Substitutions in a nanobody against a histidine kinase

The starting design was a 113-residue nanobody that lay across the helices of an alphaproteobacterial histidine kinase, possibly a single domain of that protein. All structures and outcomes here came from prediction, not measurement.

Target sequence: MIDWARIAELQQDIGAEDFAELTALFLEEVEGVLDTLSDTARPEALAEQFHFLKGSALNIGFRRLAELCALAEHVAISGQPCGAPIARLRKAYAESKALFLSSEGRRALAG

Starting nanobody: EVQLVESGGGVVQPGGSLRLSCVASRITYGLYQMAWYRQTPGNQRDWLATIIGEGKTLYADSVKGRFTVSRDNAKNTVYLQMNSLRPEDTALYYCRDWGDNYWGQGTLVTVSS

Backbone model:
């Protein structure tokens, strides 16, 4: 789910033009990391990637993605297999991005 | 709990330079979503600069070309290099962790003759 209040706060802080640029930067960074995730990577590297994704997700209001990233970070720190967590993150990101870009999502930002 | 401490503020003449530091404690992986703000008395905090991810930066128009944000994750520190300082840059400067929404206490910069 999307945290529209957080999105509104950030847009208010930095202005509409800079917010659009910032959002694009965050999406690009998230997609880059998601593309590189591998369940055969070292647990420490995965934990760092999941932590990075959590922070980026919180800033663009992708609350569901951030929650899943926090869980995935815990799984990695525990030394557990991360294949299923990675698959969940990718699906949640795609769903969150689609909602964010929808006319309903854009209406909330315009409010 | 993350704790942010700014330093490097002081008194400098117009045209001068300062480098501010923001040191984070209790950080496990690094400082990936950090921003600098400043505040003058009676006004809201103004956003100045942001550094995210692997080093992408964004600047407010008022400081673009004069201020540079950078990061040293080995030291858990974010810097703000301020050049060509002007009297209107006089303010209390804050760093903010956008990831977990923590603020520092601020460091005072005074630009005067």

Numbering ran sequentially along each chain, without an antibody scheme. CDR1 faced the target's Glu48, His51 and Phe52, while CDR2 lay along its Leu22, Leu25 and Phe26. CDR3 and the framework residues Tyr37 and Trp47 met the helix carrying target Asp13 and Ile14. Each design was made from the baseline, the best design so far, and compared with it.

The first design was Y29S/L58G. Binder Tyr29 had rested against target Ala47, Glu48 and His51 and hydrogen-bonded to Glu73; binder Leu58 had covered target Asp18, Glu21 and Leu22. Predicted affinity decreased sharply, and no reliable placement emerged. Shrinking both side chains probably removed too much contact surface.

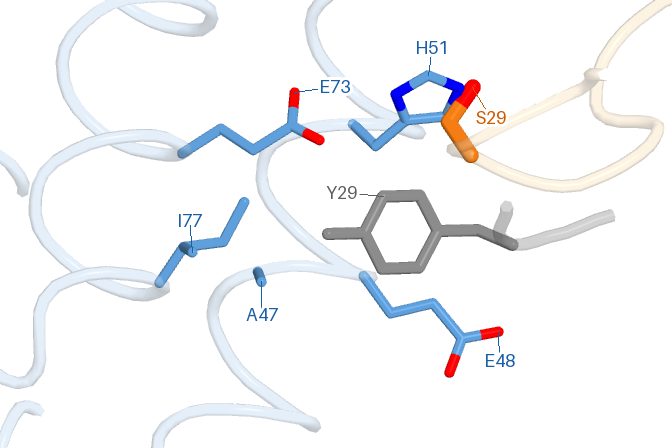
Y29S laid onto the baseline pose near target Glu48, His51 and Glu73, with the old side chain gray, the new one orange and target residues blue. The close-ups each come from a single predicted structure, whose polar contacts are dashed; a bond that most other predictions lack is treated as absent in the text.

In Q33G/K56H, binder Gln33 had contacted target Phe26, Gly55 and Asn59 and hydrogen-bonded to Ser56, while binder Lys56 had lain against target Leu25 and Glu29. The prediction was about level, so the baseline stayed. Gly33 only grazed target Asn59, but His56 kept the lysine's partners and added a hydrogen bond to target Glu29. Gains and losses may have cancelled.

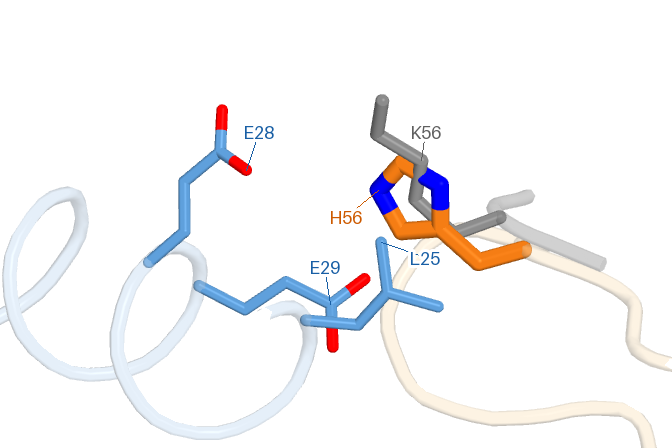
K56H beside target Leu25, Glu28 and Glu29.

Y32F/Q33D/G53R/R96S altered Gln33 and three other binder residues. Tyr32 had hydrogen-bonded to target Glu48 and touched Phe52, Gly53 had skimmed target Glu29 and Phe52, and Arg96 had formed salt bridges with target Glu9 and Asp13, close to the like-charged Arg6. This design came out far behind in the prediction, with its position uncertain. Losing the salt bridges and adding an acid near an acidic surface were both plausible costs.

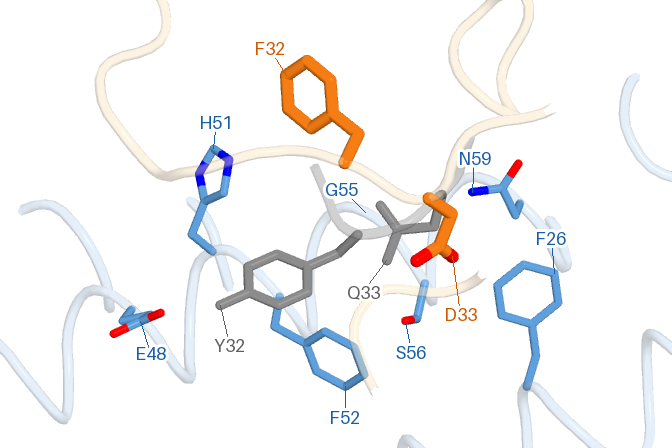
Q33D and Y32F laid onto the baseline pose near target Phe26, Glu48, Phe52 and Ser56.

Q33Y/G53S/W98T/G99E changed Gln33 and Gly53 along with two CDR3 residues. Binder Trp98 had nestled among target Leu10, Ile14, Leu22 and Phe26, and binder Gly99 had brushed target Gly55, Leu58 and Asn59. By the model, the design was much less likely to bind, and its orientation was unresolved. Threonine probably could not cover that hydrophobic patch, though replacing the glycines might also have caused crowding.

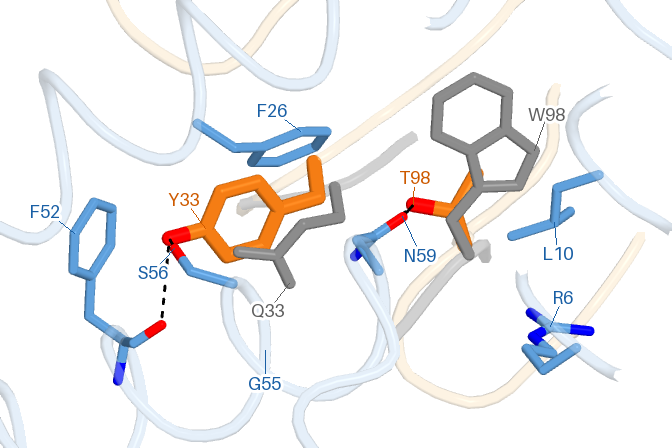
Q33Y and W98T near target Leu10, Phe26, Ser56 and Asn59.

Next came Y32S/Q33M/G53V/L58N, at binder positions that had touched target Glu48, Ser56, Phe52 and Leu22, respectively. It was predicted to impair binding. The nanobody shifted: Met33 met target Leu10 and Asn58 hydrogen-bonded to the backbone of target Ile14, while Ser32 and Val53 contributed little. These contacts apparently did not repay those lost by binder Tyr29 and Lys56.

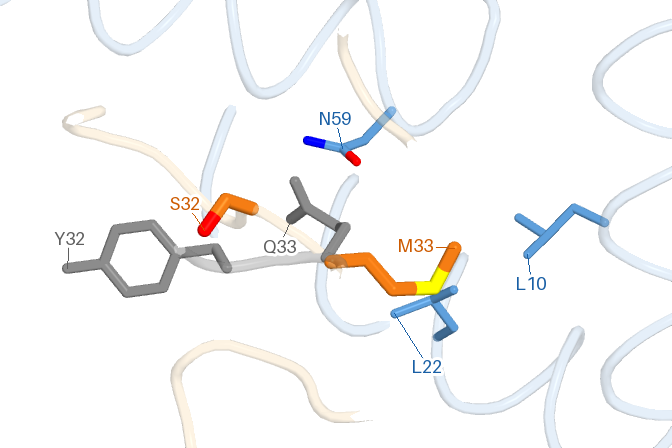
Q33M and Y32S near target Leu10, Leu22 and Asn59, with the old binder laid onto the new pose.

Y29R/G53E replaced the binder tyrosine beside target His51 and Glu73 and the glycine near target Glu29. Predicted affinity fell steeply, leaving no trustworthy pose to inspect. Glu53 may have been repelled by target Glu29, or any side chain may have been awkward there.

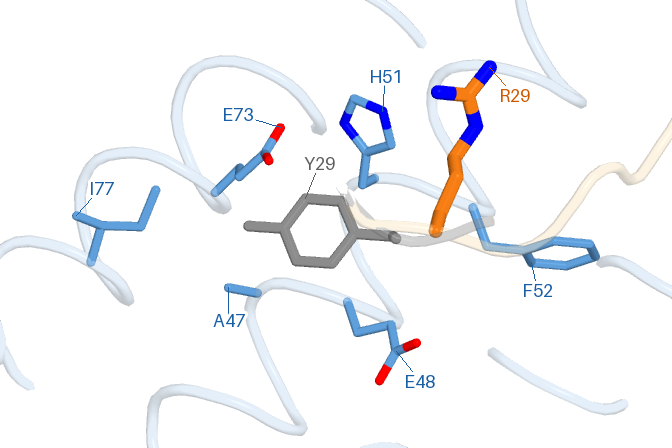
Y29R near target Glu48, His51 and Glu73.

Y32H/L58P/R96M/W98H involved the binder's hydrogen bond to target Glu48, its salt bridges to Glu9 and Asp13, and both its Leu58 and Trp98 contacts with target Leu22. The design finished far behind in the prediction and could not be placed with confidence. Proline could have distorted the strand, and histidine offered less nonpolar surface than tryptophan, but the effects were inseparable.

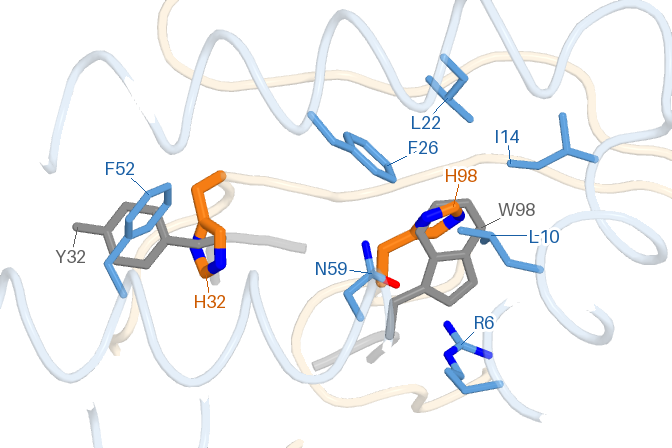
W98H and Y32H near target Leu10, Leu22, Phe26 and Phe52.

W98T/G99K was confined to CDR3, where the tryptophan had touched target Leu10 and Phe26 and the glycine had passed target Gly55. It was predicted to impair binding severely, and no dependable arrangement was found. Lost hydrophobic contact was again a candidate, as was a long lysine in a tight space.

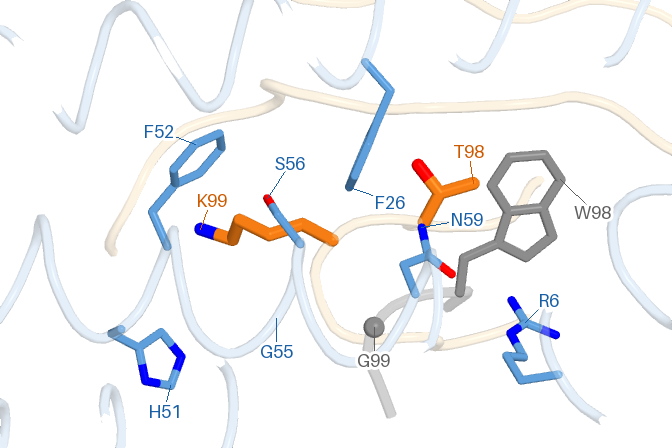
W98T and G99K near target Phe26, Gly55 and Asn59.

Y32R/W98A exchanged the binder's aromatic residues at target Phe52 and Phe26. The model rated it less likely to bind. In a shifted pose, Arg32 formed a salt bridge with target Glu29, Ala98 hardly reached target Gly55 and Asn59, and binder Tyr29 lost contacts. The new charge pair seemingly could not make up for the missing ring surfaces.

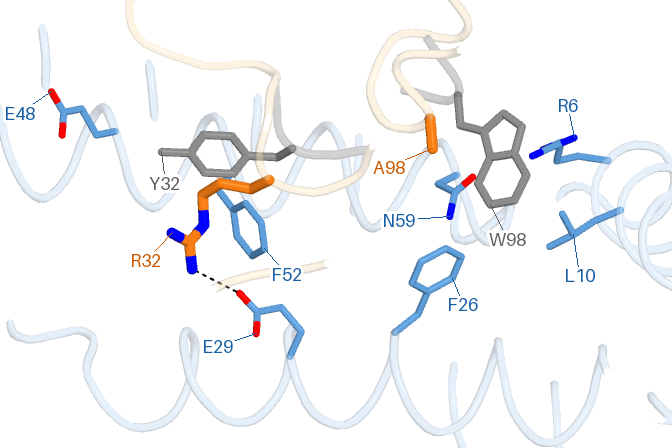
W98A and Y32R near target Phe26, Glu29 and Phe52.

In I52L/E54N/R96N/W98N, binder Ile52 had leaned on target Leu25 and Phe26, and binder Glu54 had just reached target Glu29; Arg96 and Trp98 had held the salt bridges and the hydrophobic patch. Predicted affinity decreased greatly, with no credible pose. Two small, neutral, polar residues in CDR3 probably served neither role.

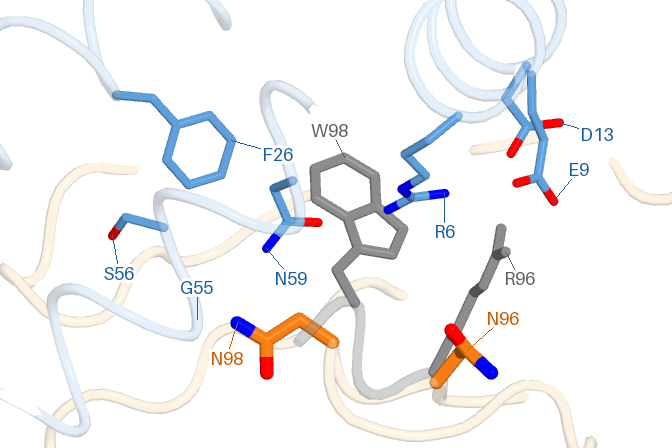
W98N and R96N laid onto the baseline pose near target Glu9, Asp13 and Phe26.

L58F/D100Y changed the binder leucine over target Asp18, Glu21 and Leu22, plus an aspartate with no lasting target contact. It came out ahead in the prediction and became the baseline. Phe58 extended to target Leu25. Tyr100 settled against target His51, Lys54, Gly55 and Leu58, hydrogen-bonding to both the side chain and backbone of His51. The added surface likely outweighed losses such as the bond from binder Tyr29 to target Glu73, though neither substitution was tested alone.

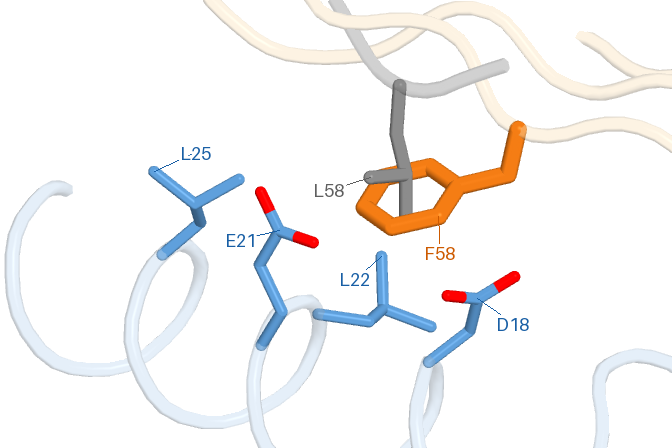
L58F beside target Asp18, Glu21, Leu22 and Leu25.

F58I/R96L replaced the binder ring spanning target Asp18 to Leu25 and the arginine then paired with target Glu9. By the model, binding became far less likely. Ile58 reached only target Glu21 and Leu22, Leu96 found no steady partner, and binder Tyr37 lost its hydrogen bond to target Asp13. Shorter reach and lost charge pairing probably both mattered.

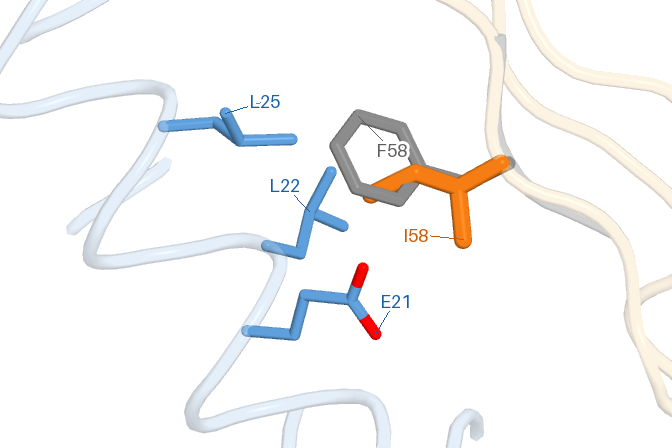
F58I near target Glu21, Leu22 and Leu25, with the old binder laid onto the new pose.

Y29E/E54N changed binder Tyr29, still against target Ala47, Glu48 and His51, and binder Glu54, at the edge of target Glu29. Predicted affinity increased, and both substitutions entered the baseline. The pose moved, bringing binder Leu31 onto target Phe26 and Glu29. Binder Glu29 had no stable contact and Asn54 merely brushed target Leu25, so their contacts did not explain the gain. Removing an acid near target Glu29 may have eased repulsion.

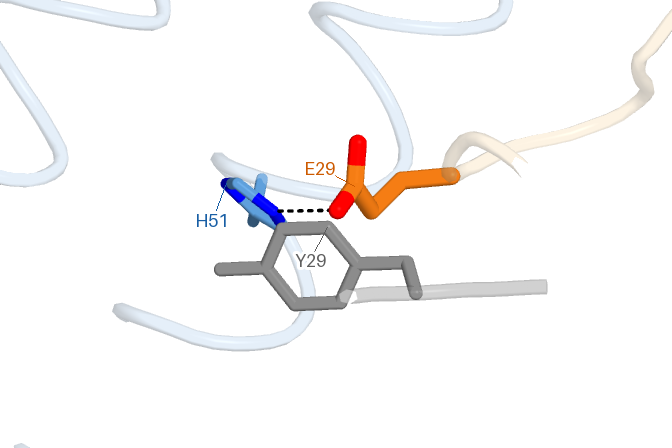
Y29E near target His51, with the old binder laid onto the new pose.

E29Y/Y32W/F58M/W98L started from that shifted pose. Binder Glu29 had been free, Tyr32 had grazed target Phe26 and Asn59, and Phe58 had touched target Asp18 and Leu22. Binder Trp98 had contacted target Arg6, Ile7, Leu10 and Asn59. The combination was predicted to improve binding and became the baseline. The nanobody moved again: Tyr29 regained target Ala47, Glu48 and His51, and Trp32 met target Glu48, His51 and Phe52. Met58 spanned target Asp18, Glu21, Leu22 and Leu25, and Leu98 touched target Phe26 and Asn59. Unlike the small or polar replacements tried at position 98, leucine kept substantial nonpolar bulk, which may have sufficed alongside the other changes.

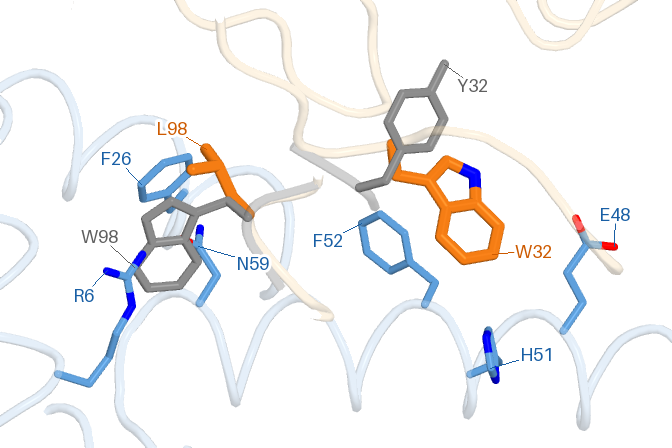
W98L and Y32W near target Phe26, Glu48, His51 and Phe52, with the old binder laid onto the new pose.

In Y29F/N54E/K56G/M58L, binder Tyr29 and Met58 had held the contacts just described, the Asn54 backbone had hydrogen-bonded to target Glu29, and Lys56 had formed a salt bridge with target Glu28. The design fell well behind in the prediction. Phe29 and Glu54 preserved the old contacts, but Gly56 made none and binder Leu58 missed target Leu25. Trading a salt bridge for a nearby negative charge probably suited this acidic helix poorly.

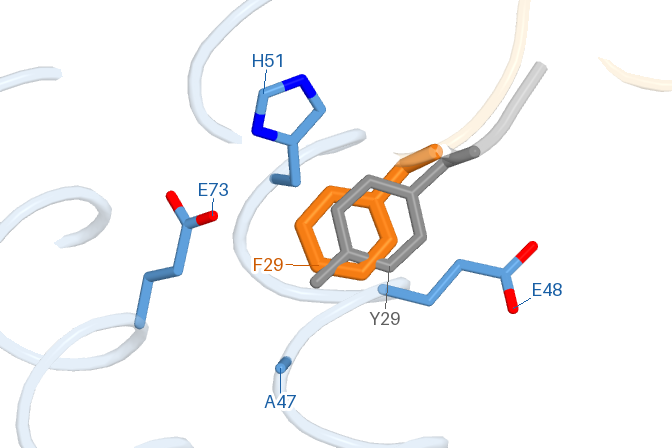
Y29F beside target Ala47, Glu48, His51 and Glu73.

Y29F/Y100D changed the two binder tyrosines that touched target His51, with Tyr100 also covering target Lys54, Gly55 and Leu58. Predicted affinity dropped markedly. Phe29 kept target Glu48 and His51, whereas Asp100 scarcely reached His51 and lost both hydrogen bonds. Position 100 was the likelier cause, although Y29F was never isolated.

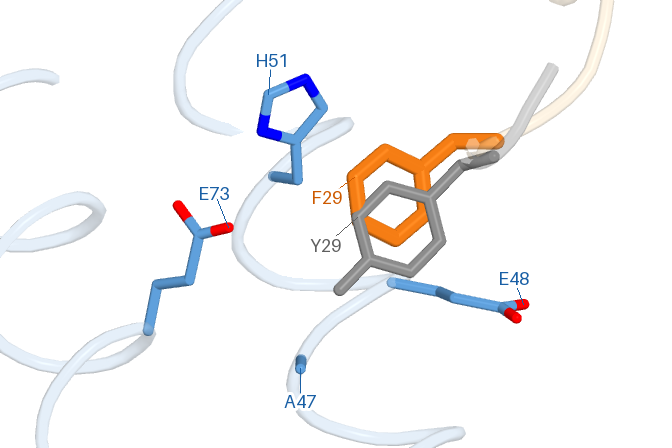
Y29F near target Ala47, Glu48 and His51.

The best design overall came from E29Y/Y32W/F58M/W98L. It differed from the start by Y32W/E54N/L58M/W98L/D100Y and came out far ahead of it in the prediction, with a confidently modelled interface.

Final nanobody: EVQLVESGGGVVQPGGSLRLSCVASRITYGLWQMAWYRQTPGNQRDWLATIIGNGKTMYADSVKGRFTVSRDNAKNTVYLQMNSLRPEDTALYYCRDLGYNYWGQGTLVTVSS

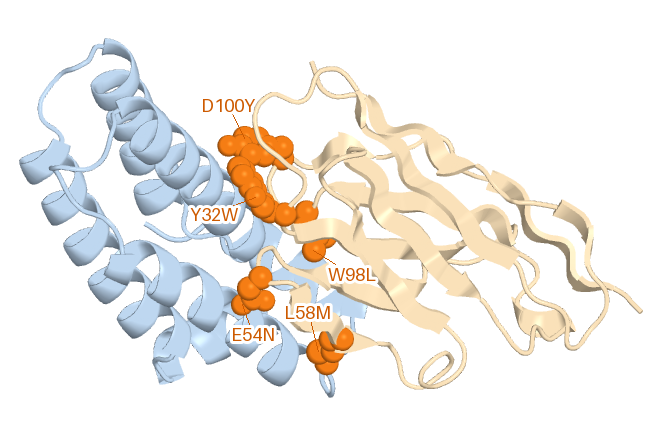
The final complex, with the target pale blue, the binder pale orange and side chains that differ from the start as orange spheres.

For this target, the predictions favored aromatic side chains around its His51 and Phe52: binder Tyr100, which also supplied hydrogen bonds, Trp32, and Tyr29, although one pose managed without that ring. The target's Leu22, Leu25 and Phe26 were best met by nonpolar residues, with isoleucine at binder position 52, methionine or phenylalanine at 58, and leucine or tryptophan at 98. Its acidic residues suited positive or polar partners: binder Arg96 for Glu9 and Asp13, Tyr37 for Asp13, Lys56 for Glu28, and Gln33 and the CDR2 backbone for Glu29.

The predictions disfavored designs with small or polar residues at binder positions 58 and 98, an uncharged residue at 96, replacements for Gly53 or Gly99, or added acids near target Glu28 and Glu29. Because substitutions always came in groups, each of these preferences remained an inference.